The target was the FlgN protein from Lachnospiraceae.

Target sequence: MENREEFLTEVLRRVQRNYVHMVEIERLTKDMGASLSRNDRESVELLLKMRGEEMDQAGEVRQEIRTILEAVDEEERKKFRSWLNGENTYEPDSFEARKITELSKQTQQVLNRTISLDKVLNSKVAGKESYYQATS

Starting nanobody (VHH), numbered sequentially along the chain: QVQLVESGGGLVQPGGSLRLSCAASGFMFSGYRMIWVRQAPGKGPEWIAYISGSGKIYRDDSTKGRFTISRDNAKNTLYLQMTSLKPEDTALYYCARLSLLGISIDYRGPGTQVTVSS

A model of the two together, with the target as the first chain:
């Protein structure tokens, strides 16, 4: 495939950007936990908005990756998807492919931790439903 | 605990309209993307539309613009306005919460039945 290295570089750049968004989402989720523990409703509302913005931006980055993959040959696209999933179905055969695979695994770890934190937050909110129904 | 409860389904004639509601509780509703899904008998689930916490809408083309998703964060409620209903729209309609950063569903309601028949 012509320009394979360029496609890998553009995907890797976006995988890096997605990772940064995921780390920020985890941080904001931790901060929401602290703010809930203090009953700081204003901070929780701000942090929800900030996390939502990060999630939207991460979604845009993932769409850019999908668009790049649409321009890649079907056989190569299967390899790129394997690496983007952090899988070893196809052995990474370049520096960029190995970095994509590594960052994708790290991103999944950050996401899994964030999901766990978010479940704890939901449990606390469920026990305090009236907290969010009170007038400001 | 996360809870989603749909309402507004029923029997309607072809060409008719329905408005589905989804009451949400047990989580910070405004911080999550929400989705409507339908499932007809003998078919897999079909994603209709989803909406971000801020109100950004992402829609599948399958309904050709006849269905409109919206949300009211002050009331913790998600809506689906359905128009120009056809017999092929007959399905169980349920709302769901999307996982934080994926496109997967982490919680769903039991659903409300929509039946389009003369």

All structures and binding outcomes described here were computed, not measured.

## Design 1: Tyr32→Phe

Tyr32→Phe, in the binder's CDR1, scored far below the starting sequence, which remained the template for further mutations. Tyr32 had rested against target Asp118 and hydrogen-bonded to both Asp118 and Asn122. With phenylalanine, the binder could not be placed reliably. The two side chains differ only by a hydroxyl, so those hydrogen bonds probably anchored the loop.

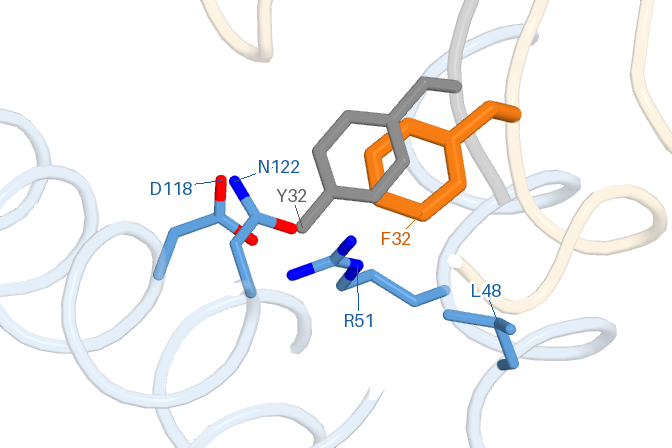
Tyr32→Phe, with the old side chain in gray, the new one in orange, and target Leu48, Arg51, Asp118 and Asn122 in blue. Here and below, any dashes link polar atoms that lie close in one sampled model; a bond that most other predictions lack is treated as absent in the text.

## Design 2: Leu101→Pro

The predicted effect of Leu101→Pro in CDR3 was positive, and this design became the template. Proline kept leucine's contacts with target Met22 and Leu111 and its backbone hydrogen bond to Arg62. Elsewhere, binder Arg97 gained a hydrogen bond to target Asn122, and binder Leu100 met target Arg51. Proline restricts the backbone and may have held these neighbors in a more favorable arrangement.

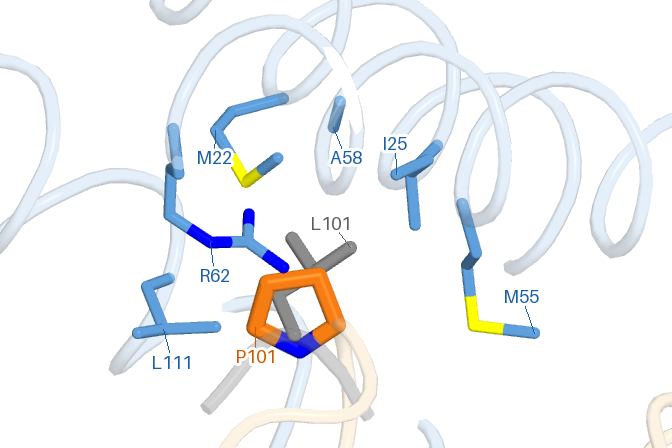
Leu101→Pro among target Met22, Ile25, Met55, Ala58, Arg62 and Leu111.

## Design 3: Tyr32→Arg

Tyr32→Arg had a strongly negative predicted effect and was dropped. Where tyrosine had hydrogen-bonded to target Asp118 and Asn122, arginine gave no dependable model of the complex. Although arginine can pair with aspartate, the site seemed to need the reach and rigidity of a ring carrying a hydroxyl.

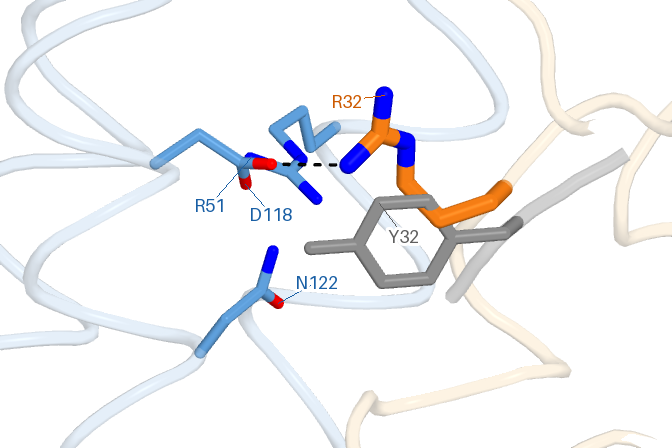
Tyr32→Arg beside target Arg51, Asp118 and Asn122.

## Design 4: Leu100→Phe

With Leu100→Phe in CDR3, the design scored below the template and was not kept. Phenylalanine retained leucine's contacts with target Arg51, Met55 and Asp118 and added Ile25 and Thr114. Binder Met28 also reached target Met32 and Tyr132, while target Asp56 gained a hydrogen bond from binder Ser52 and lost its salt bridge to binder Arg33. Accommodating the larger ring may have cost more than the added contacts returned.

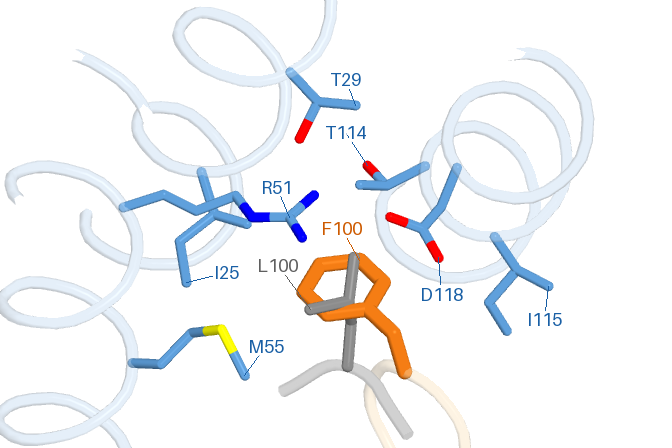
Leu100→Phe with target residues including Ile25, Arg51, Met55, Thr114 and Asp118.

## Design 5: Met28→Arg

Met28→Arg in CDR1 fell far below the template and was discarded. Methionine had lain across target Val44, Leu48 and Val125, whereas the variant's position on the target was uncertain. A charged group was probably a poor match for this hydrophobic patch.

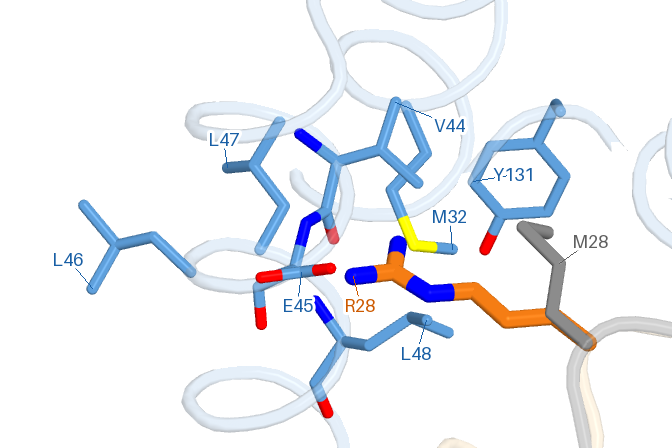
Met28→Arg laid onto the template's pose, with target residues including Val44, Glu45 and Leu48.

## Design 6: Arg97→Phe

For Arg97→Phe in CDR3, the predicted effect was large and negative, so arginine stayed. It had donated a hydrogen bond to target Asn122, which a phenyl ring cannot do. No convincing complex emerged for the variant, suggesting that this polar part of the target needed a polar partner.

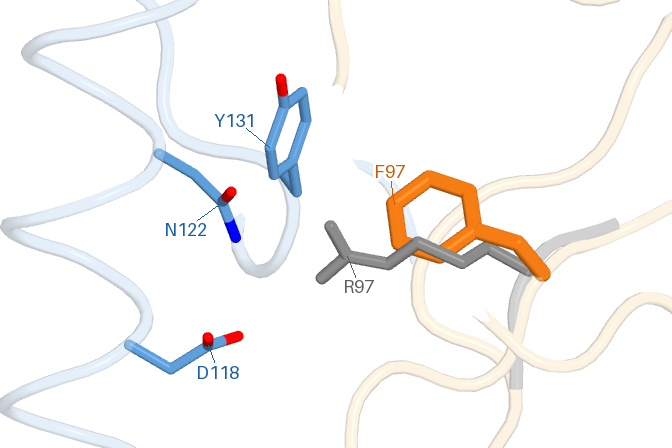
Arg97→Phe near target Asp118, Asn122 and Tyr131.

## Design 7: Ile103→Tyr

Ile103→Tyr in CDR3 scored above the template and was carried forward alongside Pro101. Both the old and new side chains lay against target Arg62, so the contacts alone did not explain the gain. One possibility is that the aromatic ring suited arginine's flat, positively charged end better than isoleucine did.

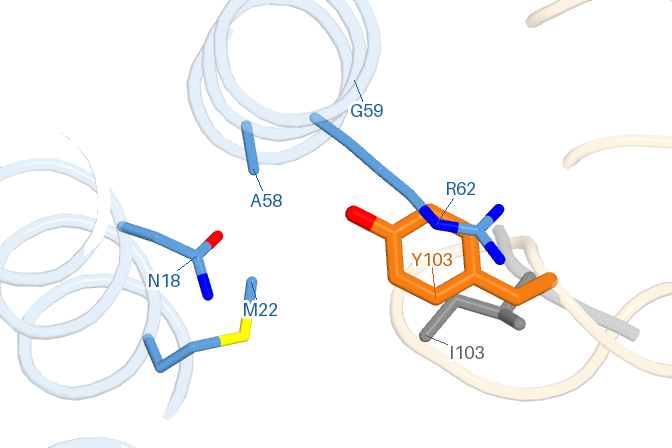
Ile103→Tyr with target Asn18, Met22, Ala58, Gly59 and Arg62.

## Design 8: Ser99→Gly

The CDR3 mutation Ser99→Gly had a negative predicted effect and was left out. Neither residue made a consistent contact with the target, but the salt bridge from binder Arg33 to target Asp56 disappeared. The cost was presumably indirect, perhaps because glycine let the loop move more freely.

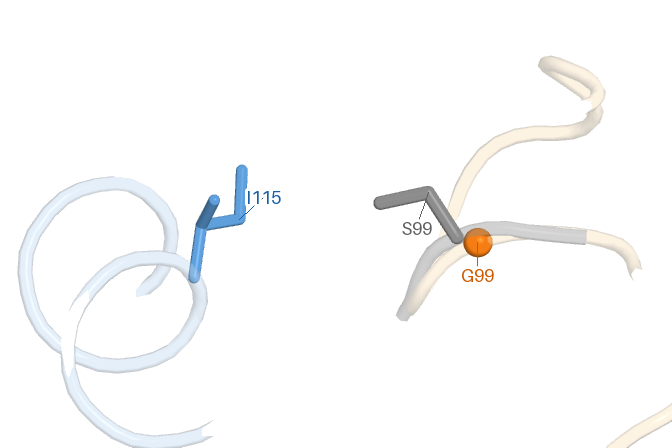
Ser99→Gly shown with target Ile115.

## Design 9: Phe27→His

Phe27→His in CDR1 scored far below the template and was set aside. Phenylalanine had only grazed target Asn122 and Val125, and histidine did the same while also brushing Tyr132. Binder Met28 gained contact with target Tyr132 too, but binder Arg33 lost its salt bridge to target Asp56, and binder Tyr103 left target Arg62. Binder Asp106 also came close to the similarly charged target Asp118. Such scattered changes suggested that Phe27 helped support the binder's loops.

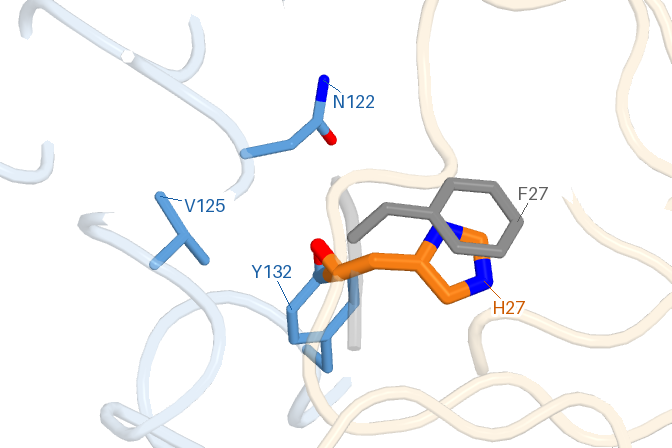
Phe27→His near target Asn122, Val125 and Tyr132.

## Design 10: Phe27→Arg

The predicted effect of Phe27→Arg was strongly negative, leaving the template unchanged. Phenylalanine's contact with target Asn122 and Val125 had been slight, yet the variant had no well-defined binding mode. As with histidine, a more polar residue may have failed to provide the hydrophobic support that shaped CDR1.

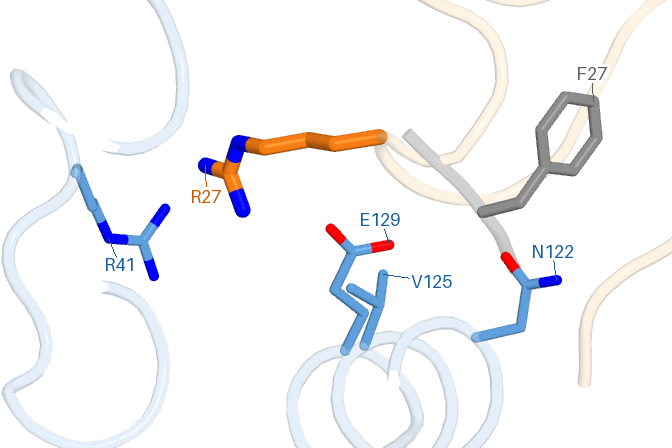
Phe27→Arg laid onto the template's pose, with target Arg41, Asn122, Val125 and Glu129.

## Design 11: Ser99→Pro

Ser99→Pro had a positive predicted effect and joined Pro101 and Tyr103 in the template. Serine had lacked a stable partner, whereas proline sat against target Ile115, and the binder shifted on the target. Binder Leu100 traded target Arg51 and Met55 for Leu111, Thr114 and Ile115, and the salt bridge between binder Arg33 and target Asp56 was lost. A stiffer loop and new hydrophobic packing plausibly outweighed that loss, which would also fit the cost of flexible glycine here.

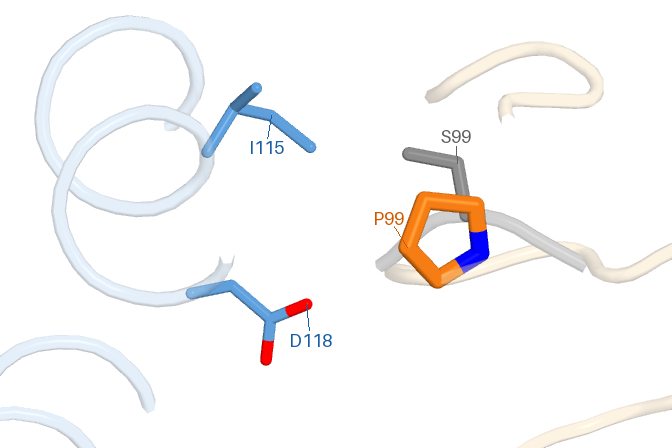
Ser99→Pro beside target Ile115 and Asp118.

## Design 12: Met28→Arg

Made on the updated template, Met28→Arg scored below it and was not adopted. Methionine had covered target Val44, Leu48, Leu121 and Val125. Arginine kept Leu48 and Val125 and formed a salt bridge with target Glu45, but gave up Val44 and Leu121. The penalty was milder than in design 5, though the charge pair apparently could not replace the hydrophobic coverage.

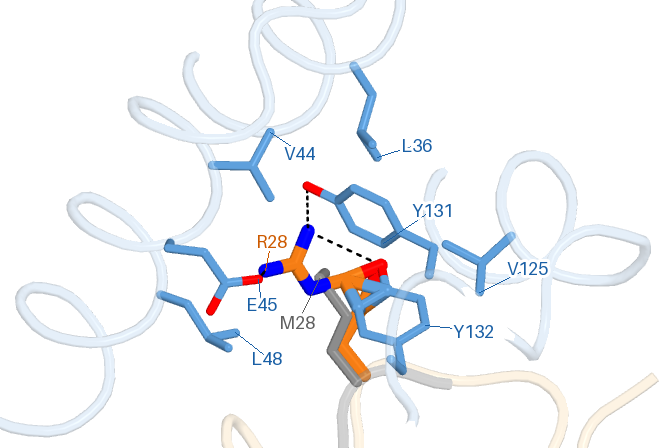
Met28→Arg with target residues including Val44, Glu45, Leu48 and Val125.

## Design 13: Pro101→Ile

Pro101→Ile put the design far below the template, and proline was retained. In this template, proline nestled against target Met22, Ile25, Met55 and Ala58. Isoleucine instead met Met22, Arg62 and Leu111 as the binder moved. Binder Met28 gained a backbone hydrogen bond to target Asn122, and binder Leu100 reached target Met55 and Asp118. However, binder Tyr32 lost its hydrogen bond to target Arg51, and binder Arg97 lost its salt bridge to target Asp118 and its hydrogen bond to Asn122. Proline's loop geometry probably kept these polar groups aligned.

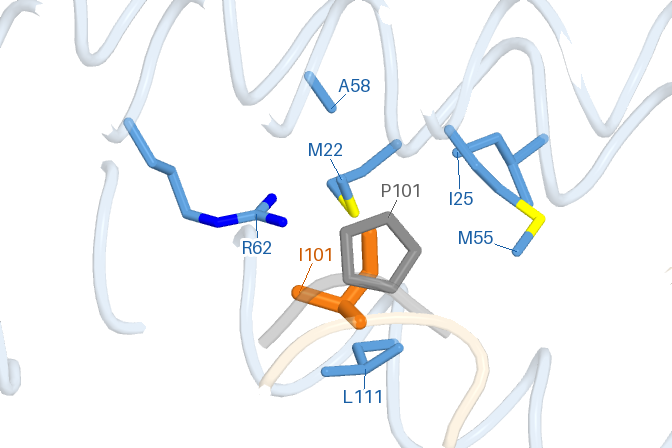
Pro101→Ile among target Met22, Ile25, Met55, Ala58, Arg62 and Leu111.

## Design 14: Met28→Leu

The predicted effect of Met28→Leu was roughly neutral, and the template kept methionine. Leucine held on to target Leu48 and Val125 but no longer reached Val44 or Leu121. Arginine had given up the same contacts and fared worse, so nonpolar character seemed to matter more here than covering the whole patch.

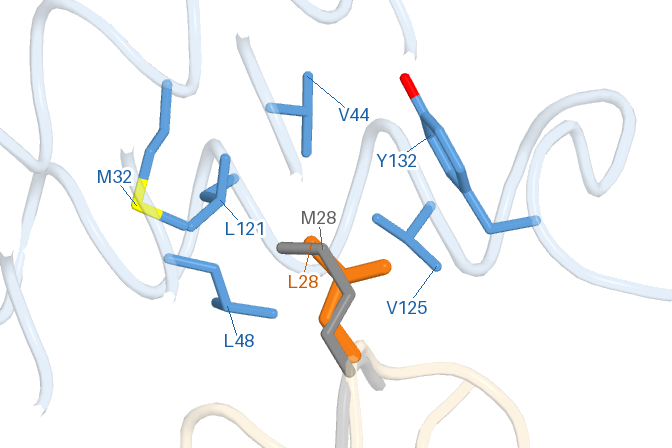
Met28→Leu with target residues including Val44, Leu48, Leu121 and Val125.

## Design 15: Gly31→Thr

Gly31→Thr in CDR1 had a large negative predicted effect and was not carried forward. Glycine had made only glancing contact with target Leu48, Arg51 and Met55, and with threonine no trustworthy placement was found. There may have been no room for a branched side chain, or the loop may have needed backbone angles that favor glycine.

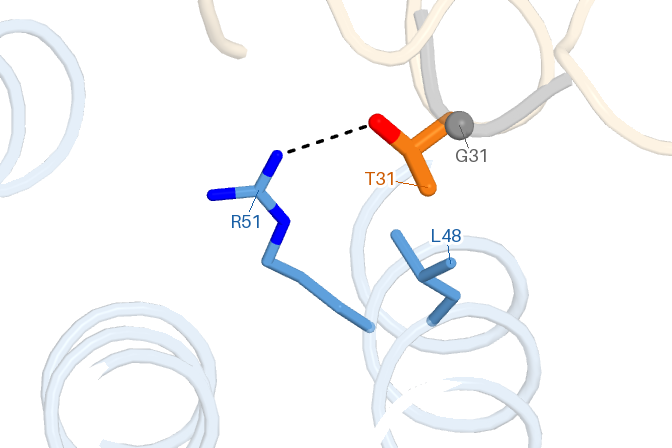
Gly31→Thr beside target Leu48 and Arg51.

## Design 16: Pro101→Leu

Pro101→Leu, which restored the starting residue, scored far below the template and was rejected. The binder shifted, and position 101 kept target Met22 while exchanging Ile25, Met55 and Ala58 for Arg62 and Leu111. Target Asn122 gained contact with binder Phe27 and a backbone hydrogen bond with binder Met28, and binder Leu100 met target Met55. As with isoleucine, binder Tyr32 lost its bond to target Arg51, and binder Arg97 lost its bonds to target Asp118 and Asn122. This again pointed to a role for proline in shaping the loop.

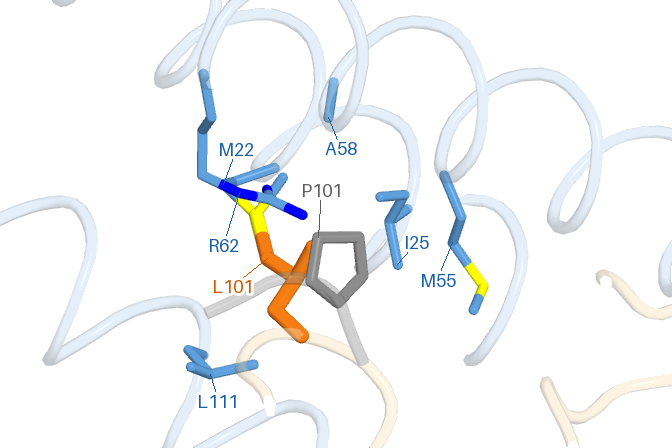
Pro101→Leu among target Met22, Ile25, Met55, Ala58, Arg62 and Leu111.

## Final design and target preferences

Design 11, carrying Ser99→Pro/Leu101→Pro/Ile103→Tyr, was the best overall. It scored far above the starting nanobody, and its interface was predicted with confidence.

Final sequence: QVQLVESGGGLVQPGGSLRLSCAASGFMFSGYRMIWVRQAPGKGPEWIAYISGSGKIYRDDSTKGRFTISRDNAKNTLYLQMTSLKPEDTALYYCARLPLPGYSIDYRGPGTQVTVSS

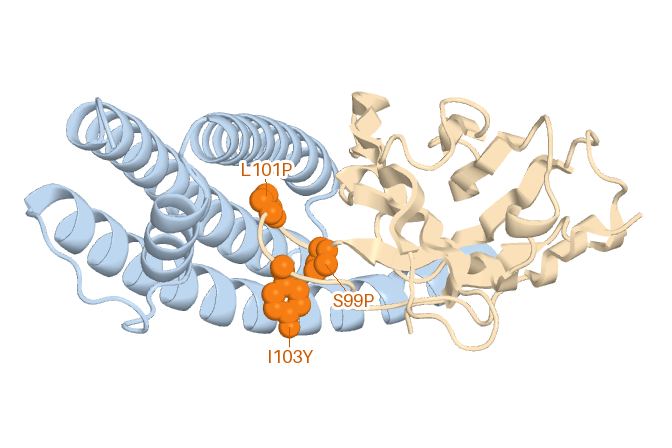
The whole final complex, with the target in pale blue, the binder in pale orange, and the side chains changed by Ser99→Pro/Leu101→Pro/Ile103→Tyr as orange spheres.

The predictions favored a proline-rich, largely hydrophobic CDR3 against the target's helices. Binder Pro99, Leu100 and Tyr103 together covered target Leu111, Thr114 and Ile115, while binder Pro101 fitted against target Met22, Ile25, Met55 and Ala58. In CDR1, methionine or leucine at position 28 suited the nonpolar patch around target Leu48 and Val125.

The favored polar core paired binder Tyr32 with target Arg51, Asp118 and Asn122, and binder Arg97 with target Asp118 and Asn122. Binder Ser54 hydrogen-bonded to target Asp56, and binder Lys56 formed a salt bridge with target Glu60, though neither was varied. The possible repulsion between binder Asp106 and target Asp118 also went untested.

The predictions argued against replacing binder Tyr32, Arg97 or Pro101, and against arginine at 28, glycine at 99 or phenylalanine at 100. They also favored keeping binder Phe27 and Gly31, which made little contact with the target but were costly to change.